# Editing a minibinder against bacterial 7,8-dihydroneopterin aldolase

The target is bacterial 7,8-dihydroneopterin aldolase: MDKIIVKNIKAYGYHGALTEENILGQNFYADVILYKDLQKAGLTDDLNKSISYVDVYYDVEDIIKNKRFKLIEALAEMIAHTLLVKYSIKKVKVKIRKPGAPINGNFDYVGVEITREVQDYEMD

The starting minibinder is: MSVEEVAEESVRIHEETGSKKKIFEVQLSLNEEELKELITILITDEKIPSAAALGISSVILSVVKYRIDNQ

Co-folded model of the target and the binder:
Amino acid sequence: MDKIIVKNIKAYGYHGALTEENILGQNFYADVILYKDLQKAGLTDDLNKSISYVDVYYDVEDIIKNKRFKLIEALAEMIAHTLLVKYSIKKVKVKIRKPGAPINGNFDYVGVEITREVQDYEMD
Amino acid sequence: MSVEEVAEESVRIHEETGSKKKIFEVQLSLNEEELKELITILITDEKIPSAAALGISSVILSVVKYRIDNQ
Repeated sequence: MDKIIVKNIKAYGYHGALTEENILGQNFYADVILYKDLQKAGLTDDLNKSISYVDVYYDVEDIIKNKRFKLIEALAEMIAHTLLVKYSIKKVKVKIRKPGAPINGNFDYVGVEITREVQDYEMD
Repeated sequence: MSVEEVAEESVRIHEETGSKKKIFEVQLSLNEEELKELITILITDEKIPSAAALGISSVILSVVKYRIDNQ
């Protein structure tokens, strides 16, 4: 299935379970993949038949900057919800990387990667 | 049904062991464009609590799922 990719979105945010993380913040990196049939957009050269990756970039950036979650799992869910609803698509993949995680050790990053389809959600 | 009527329909007090919490249930009628505008507000307005944004967006997504099946 065709997809639109926005990789390595960098934004400063305050997500984390520790008080220090919520006060000081750190950089977060997001990759998003939006699954959509792109054939009609490509054949007609019509932006209205695709998805603006500029809009996607700012939506993801806004979530990272403006929301505060204890878990990067919740951050990833919020991004997934937004992209599925706003762009009327059935499937999205979201990856969050947290290189500054407060762990006494040597690593490049910790992160989560989720794949969500509209049918994965139930009304509570 | 009016917006005020819907808003008054869903008030209850939720009790947990050792505490009492007031929970409000609200029912709204929004079209697809209004749902998209709502989620945009949820992500851009810092004053909206993150837990509420996550919960509301989950509910919105459940509604969008239903509409996709009817298209």

All structures and binding outcomes here are computed predictions rather than measurements.

## Round 1: S58→Y

Given S58→Y, the model expects improved binding. S58, on the binder's helix 4, hardly reaches target H81 and Y121. Tyrosine lies against both rings and hydrogen-bonds to the backbone of target E122, while binder K65 shifts from target Q119 to Y121. The larger side chain probably fills space that serine leaves empty. This variant becomes the parent.

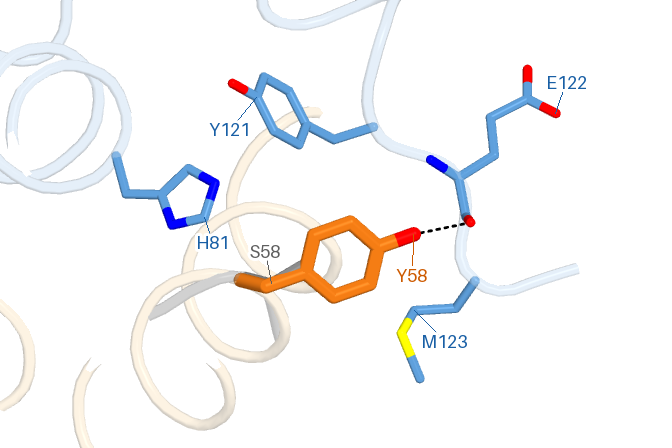
S58→Y beside target H81, Y121, E122 and M123, with the old side chain gray, the new one orange and target residues blue. The close-ups each come from a single predicted structure, whose polar contacts are dashed; the text follows the consensus of the predictions, so the two can differ.

## Round 2: I39→H/Y58→S/I68→M/Q71→N

Predicted affinity following I39→H/Y58→S/I68→M/Q71→N falls far below the parent's. The variant cannot be placed reliably, so we have only the old contacts to go on. It gives up the useful tyrosine, puts a polar ring where I39 meets target T82 and V85, and alters the binder's C-terminal end near target S88 and K90.

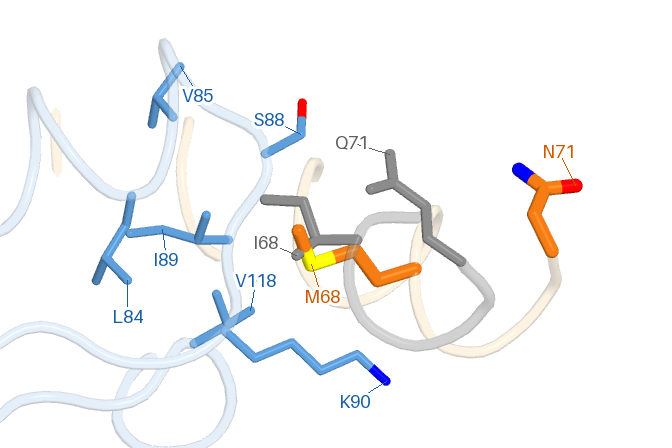
I68→M/Q71→N near target S88, I89, K90 and V118.

## Round 3: K36→Y/Y58→H/I60→E/L61→A

The variant K36→Y/Y58→H/I60→E/L61→A gives a large predicted loss of affinity, and its docking is uncertain. In the parent, I60 and L61 cover target V85, with L61 also reaching target H81, L84 and Y121. A carboxylate and a methyl group seem poor substitutes on that largely nonpolar surface, though losing K36 and Y58 may matter too.

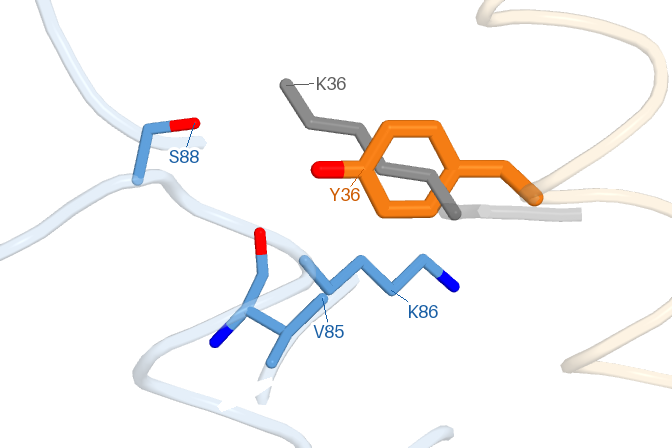
K36→Y laid onto the parent's pose, near target V85, K86 and S88.

## Round 4: I43→Y/S50→D/D69→W

In this binder, I43→Y/S50→D/D69→W reduces predicted binding. The new contacts look attractive: Y43 adds hydrogen bonds to target D59 and K86, D50 a salt bridge to target K67, and W69 packing against target V118 and Q119. However, binder T40 and T44 lose their hydrogen bonds to the target, so helix 3 may sit less well.

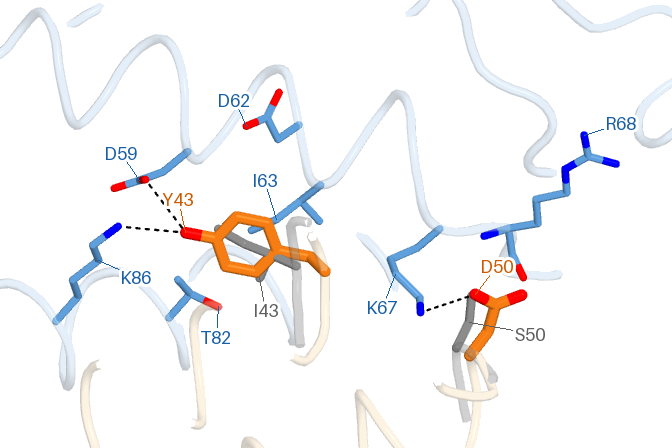
I43→Y/S50→D among target D59, K67, R68 and K86.

## Round 5: E25→Q

Given E25→Q, the model expects essentially unaltered binding. Neither side chain at this helix 2 position engages the target steadily. Binder E32 loses its hydrogen bond to target S88, which suggests that bond is worth little. The edit is not kept.

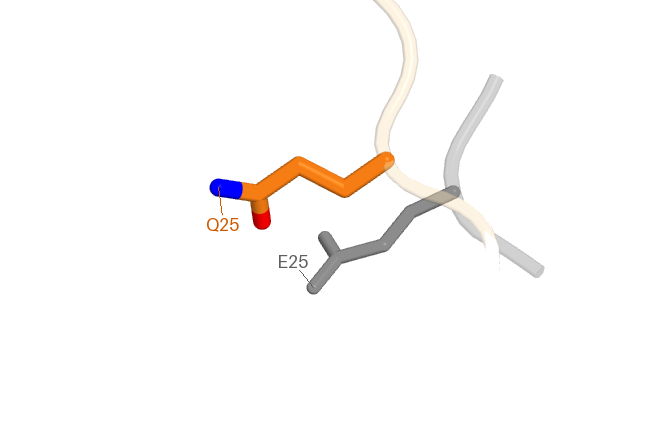
E25→Q, with no target residue near enough to draw.

## Round 6: K36→R/L54→T/D69→L

Following K36→R/L54→T/D69→L, predicted affinity decreases relative to the parent. L54 nestles against target F69, E77 and M78, a patch that the shorter, more polar threonine only grazes. That is a plausible cause, but not an isolated one: R36 keeps the hydrogen bond to target S88 while losing lysine's contact with target K86.

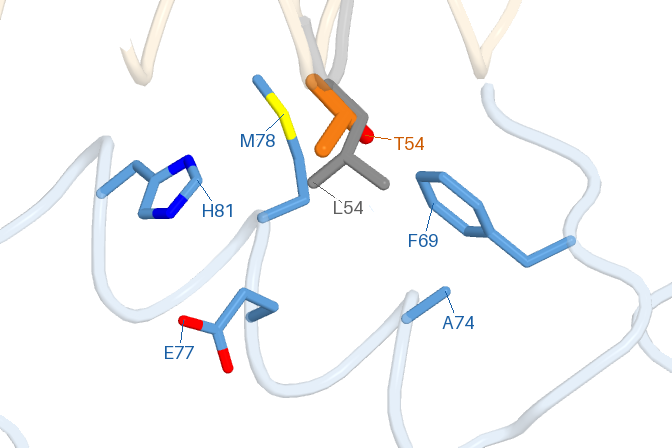
L54→T facing target F69, E77, M78 and H81.

## Round 7: E46→G/S57→Y/V59→I/L61→A

The variant E46→G/S57→Y/V59→I/L61→A brings a steep predicted loss, with no dependable model of the complex. The parent's small S57 sits against target M78 and H81, where tyrosine may not fit. Alanine also removes most of the L61 side chain, so helix 4 could be crowded at one turn and hollow at the next.

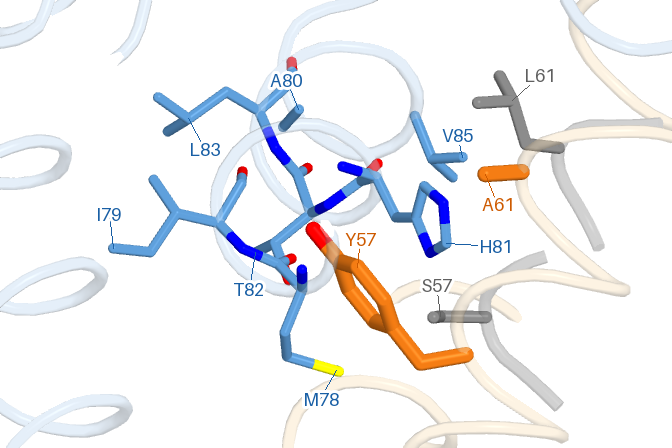
S57→Y/L61→A laid onto the parent's pose, near target M78, H81, T82 and V85.

## Round 8: I23→M/I39→Q/S50→G/R67→N

In this binder, I23→M/I39→Q/S50→G/R67→N leaves predicted binding about the same. Q39 preserves isoleucine's packing against target T82 and V85 and adds a hydrogen bond to that threonine. G50 gives up serine's bond to the backbone of target R68, and binder positions 23 and 67 make no lasting contact. The effects may be small or may cancel, and the parent stays.

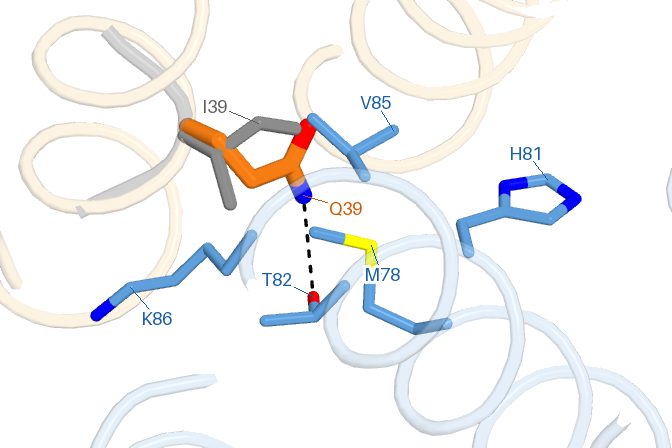
I39→Q beside target T82, V85 and K86.

## Round 9: E46→H/I48→F/L61→Y

Given E46→H/I48→F/L61→Y, the model expects greatly diminished binding and settles on no clear arrangement. In the parent's loop, E46 leans on target N66 and I48 makes a backbone hydrogen bond to target K67. Rings here might distort the loop, or tyrosine might be too large for leucine's place beside target L84 and V85.

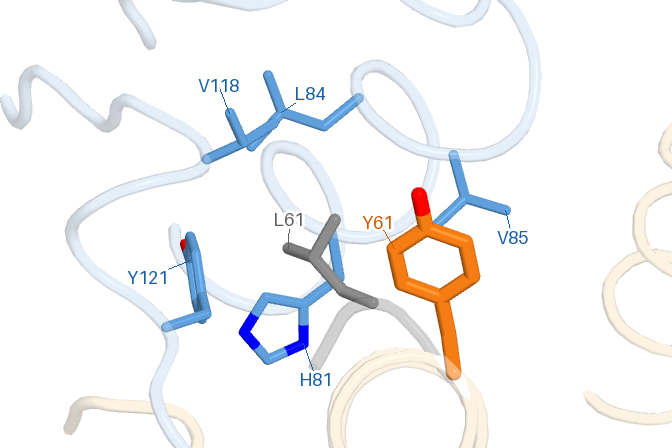
L61→Y laid onto the parent's pose, among target H81, L84, V85 and Y121.

## Round 10: E32→T/K36→W/I48→Q/I68→Y

Predicted affinity following E32→T/K36→W/I48→Q/I68→Y drops sharply from the parent's. Binder E32 and K36 both hydrogen-bond to target S88, and I68 rests against that same serine. Bulky aromatics may crowd this edge of the site, but without a trustworthy structure that remains a guess.

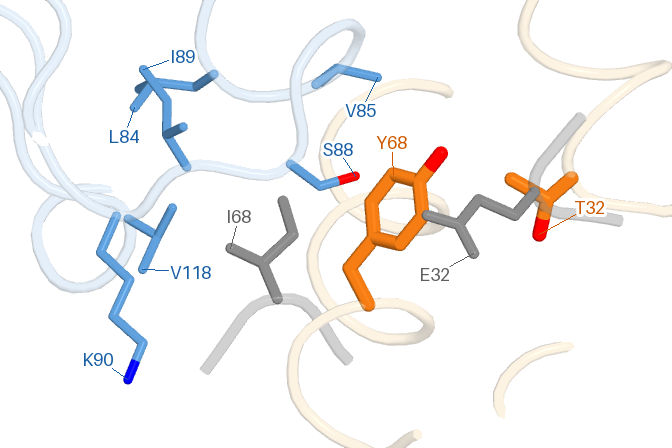
E32→T/I68→Y laid onto the parent's pose, near target S88, I89, K90 and V118.

## Round 11: A53→V/S62→F/K65→S

The variant A53→V/S62→F/K65→S gives a large predicted gain. Where S62 meets only target M123, phenylalanine covers target E122 as well. V53 stays on target M78, S65 trades target Y121 for V118, and binder I39 now reaches target M78 and H81. Better coverage of the target's C-terminal tail may help, although the edits cannot be separated. All are carried into the new parent.

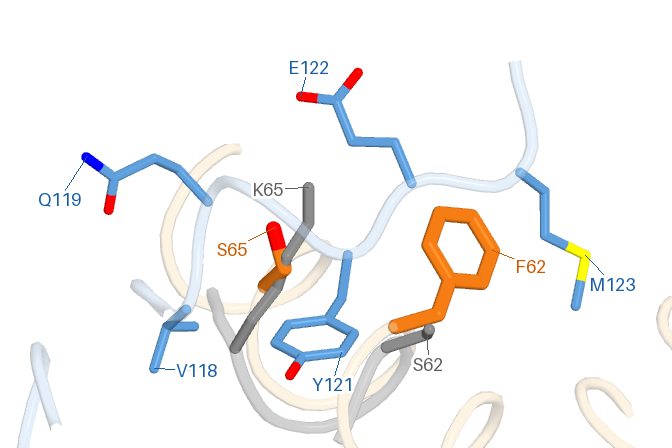
S62→F/K65→S beside target V118, Y121, E122 and M123.

## Round 12: L35→Q/I39→V/I60→S

In this binder, L35→Q/I39→V/I60→S severely reduces predicted binding and leaves the placement unresolved. The original residues surround target V85, I39 and I60 closely and L35 loosely. Each replacement is smaller or more polar, which probably erodes the hydrophobic surface that helices 3 and 4 present together.

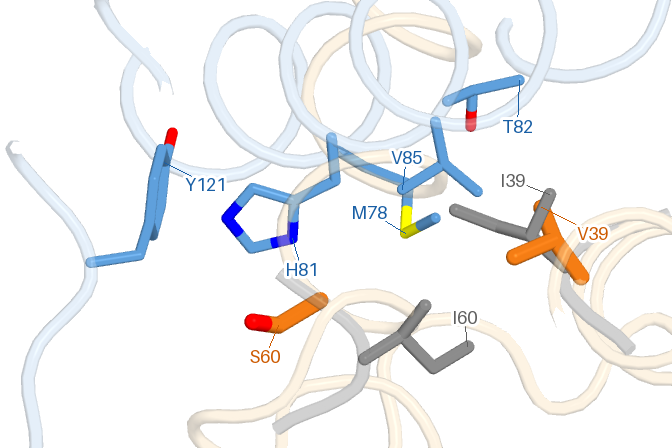
I39→V/I60→S laid onto the parent's pose, near target M78, H81, T82 and V85.

## Round 13: V53→A/Y58→R/F62→K

Given V53→A/Y58→R/F62→K, the model expects diminished binding. R58 still touches target H81 but loses tyrosine's contacts with target Y121 and E122. K62 lets go of target E122 and M123, whereas A53 remains on target M78. The target's tail seems to prefer uncharged bulk at binder positions 58 and 62 to flexible cations.

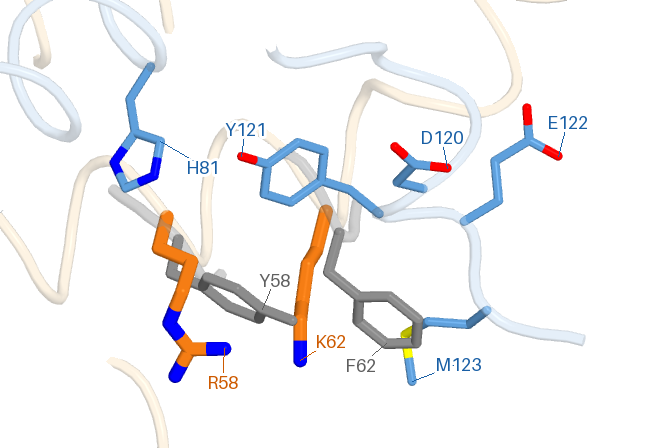
Y58→R/F62→K near target H81, Y121, E122 and M123.

## Round 14: S50→G/V53→A/F62→M/S65→K

Following S50→G/V53→A/F62→M/S65→K, predicted affinity increases over the parent's. M62 keeps target M123 and exchanges target E122 for Y121, while the restored K65 forms a salt bridge with that glutamate. Flexible methionine may preserve nonpolar contact while leaving room for the ion pair. G50 loses the hydrogen bond to target R68, and A53 keeps target M78. The whole set is carried forward as the parent.

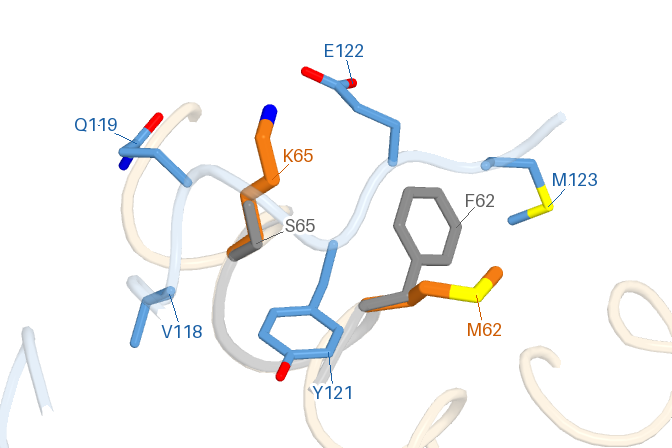
F62→M/S65→K beside target Q119, Y121, E122 and M123.

## Round 15: F24→W/L42→V/S57→V/L61→S

The variant F24→W/L42→V/S57→V/L61→S brings a heavy predicted loss. W24 and V42 retain their predecessors' contacts, so suspicion falls on helix 4. Valine cannot make S57's hydrogen bond to target H81, and S61 only skims the surface that leucine covers around target H81, V85 and Y121.

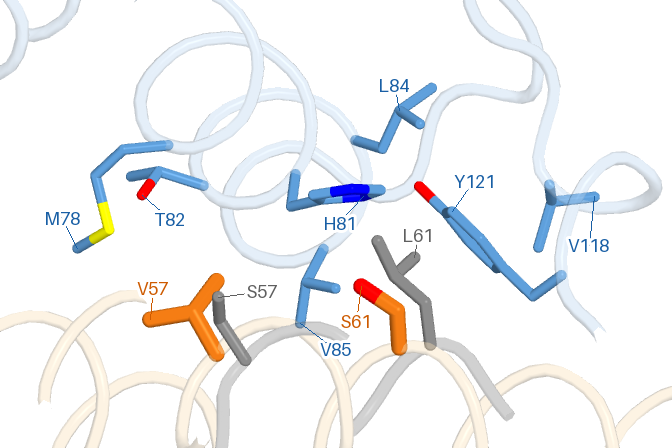
S57→V/L61→S facing target M78, H81, V85 and Y121.

## Round 16: S57→F

In this binder, S57→F alone greatly reduces predicted binding. The ring touches target M78, H81 and T82, but serine's hydrogen bond to the histidine is gone, and binder I39 loses its hold on target H81 and T82. Phenylalanine apparently buys its contacts by displacing a neighbor and sacrificing a polar interaction.

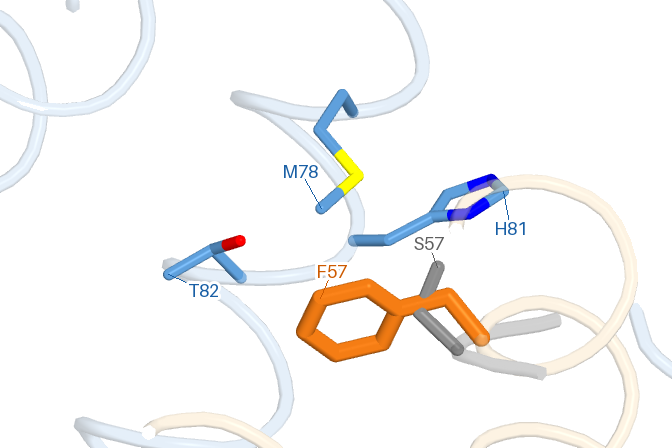
S57→F against target M78, H81 and T82.

## Round 17: I39→M/M62→A/R67→N/I68→L

Given I39→M/M62→A/R67→N/I68→L, the model expects much weaker binding. M39 exchanges target H81 for K86, A62 no longer reaches target Y121, and binder F24 comes away from target M123. Binder positions 67 and 68 have little contact before or after, so the edits at 39 and 62 are the likelier causes.

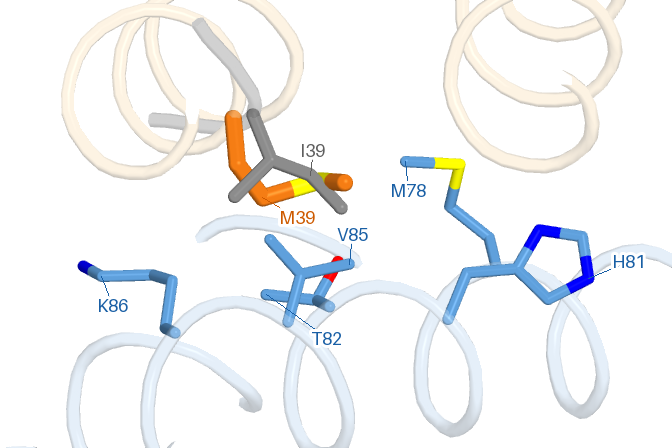
I39→M near target H81, T82, V85 and K86.

## Round 18: E25→Q/E46→P/Y58→E

Predicted affinity following E25→Q/E46→P/Y58→E is far lower than the parent's. E58 still lies against target H81 and Y121, but offers a charge in place of an aromatic face. P46 loses the contact with target N66 and may strain the binder's loop. Either could be responsible, since E25→Q is neutral on its own in round 5.

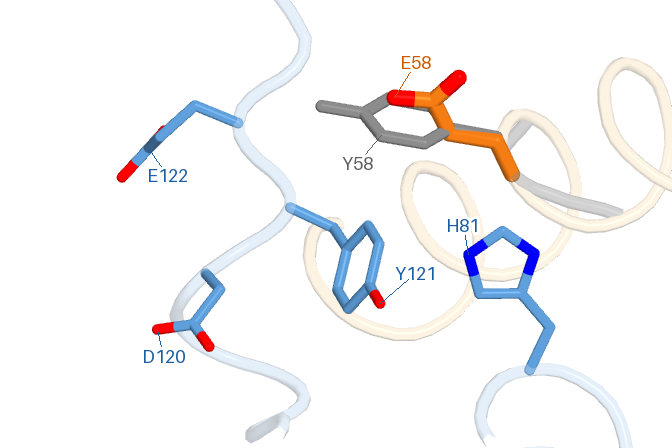
Y58→E beside target H81, D120, Y121 and E122.

## Round 19: I39→M/M62→S/I68→E

The variant I39→M/M62→S/I68→E gives a large predicted loss. As in round 17, the binder loses contact between position 39 and target H81, position 62 and target Y121, and F24 and target M123. E68 remains peripheral. The repetition points to I39→M, the shortening of M62, or both.

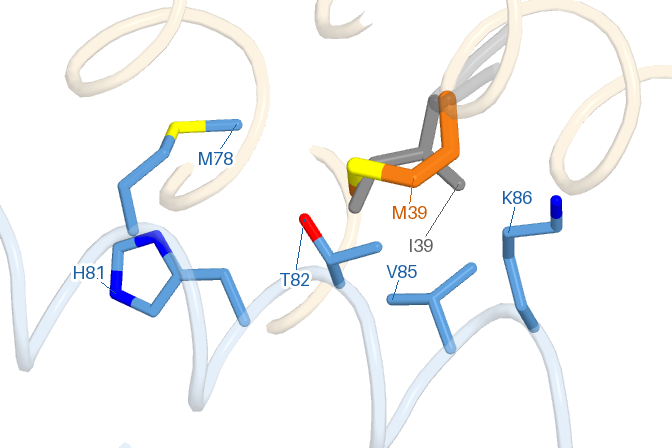
I39→M among target M78, H81, T82, V85 and K86.

## The final design: S50→G/S58→Y/S62→M

The best design is the one from round 14: MSVEEVAEESVRIHEETGSKKKIFEVQLSLNEEELKELITILITDEKIPGAAALGISYVILMVVKYRIDNQ

It is predicted to bind far better than the start, and its interface is modelled with confidence. Binder positions 53 and 65 are back to their original residues, leaving S50→G/S58→Y/S62→M as the net change. Of these, only S58→Y is tested alone.

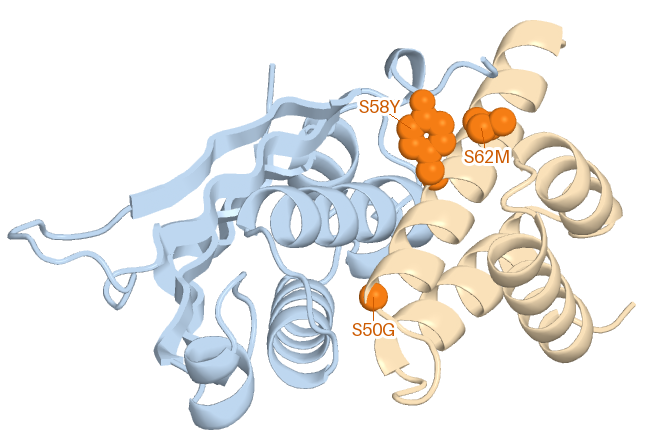
The final complex, with the target pale blue, the binder pale orange and side chains that differ from the start as orange spheres.

## What this target wants from a binder

The predictions favor a hydrophobic face over the target helix bearing M78, H81, T82 and V85, supplied by binder I39, L54, I60 and L61. Glutamine may be tolerated at 39, but variants that shrink any of these residues fare worse, always in company with other edits. Within that face, binder position 57 appears to need a small side chain that can hydrogen-bond to target H81, as serine does.

Along the target's Y121, E122 and M123, the predictions favor tyrosine at binder position 58 and a sizeable nonpolar residue, methionine or phenylalanine, at 62. Alongside M62, binder K65 can pair with target E122. At the other end, the best design keeps backbone hydrogen bonds from L42, D45 and I48 to target K67, and manages without a side chain at binder position 50.

The changes to avoid, on these predictions, are aromatics at binder position 57 and, less certainly, charges at 58, 60 or 62, replacement of L61, and remodelling of the loop at 46 and 48. Added bulk seems to pay where it fills a gap, as at 58, and to cost where it disturbs existing contacts, as at 57.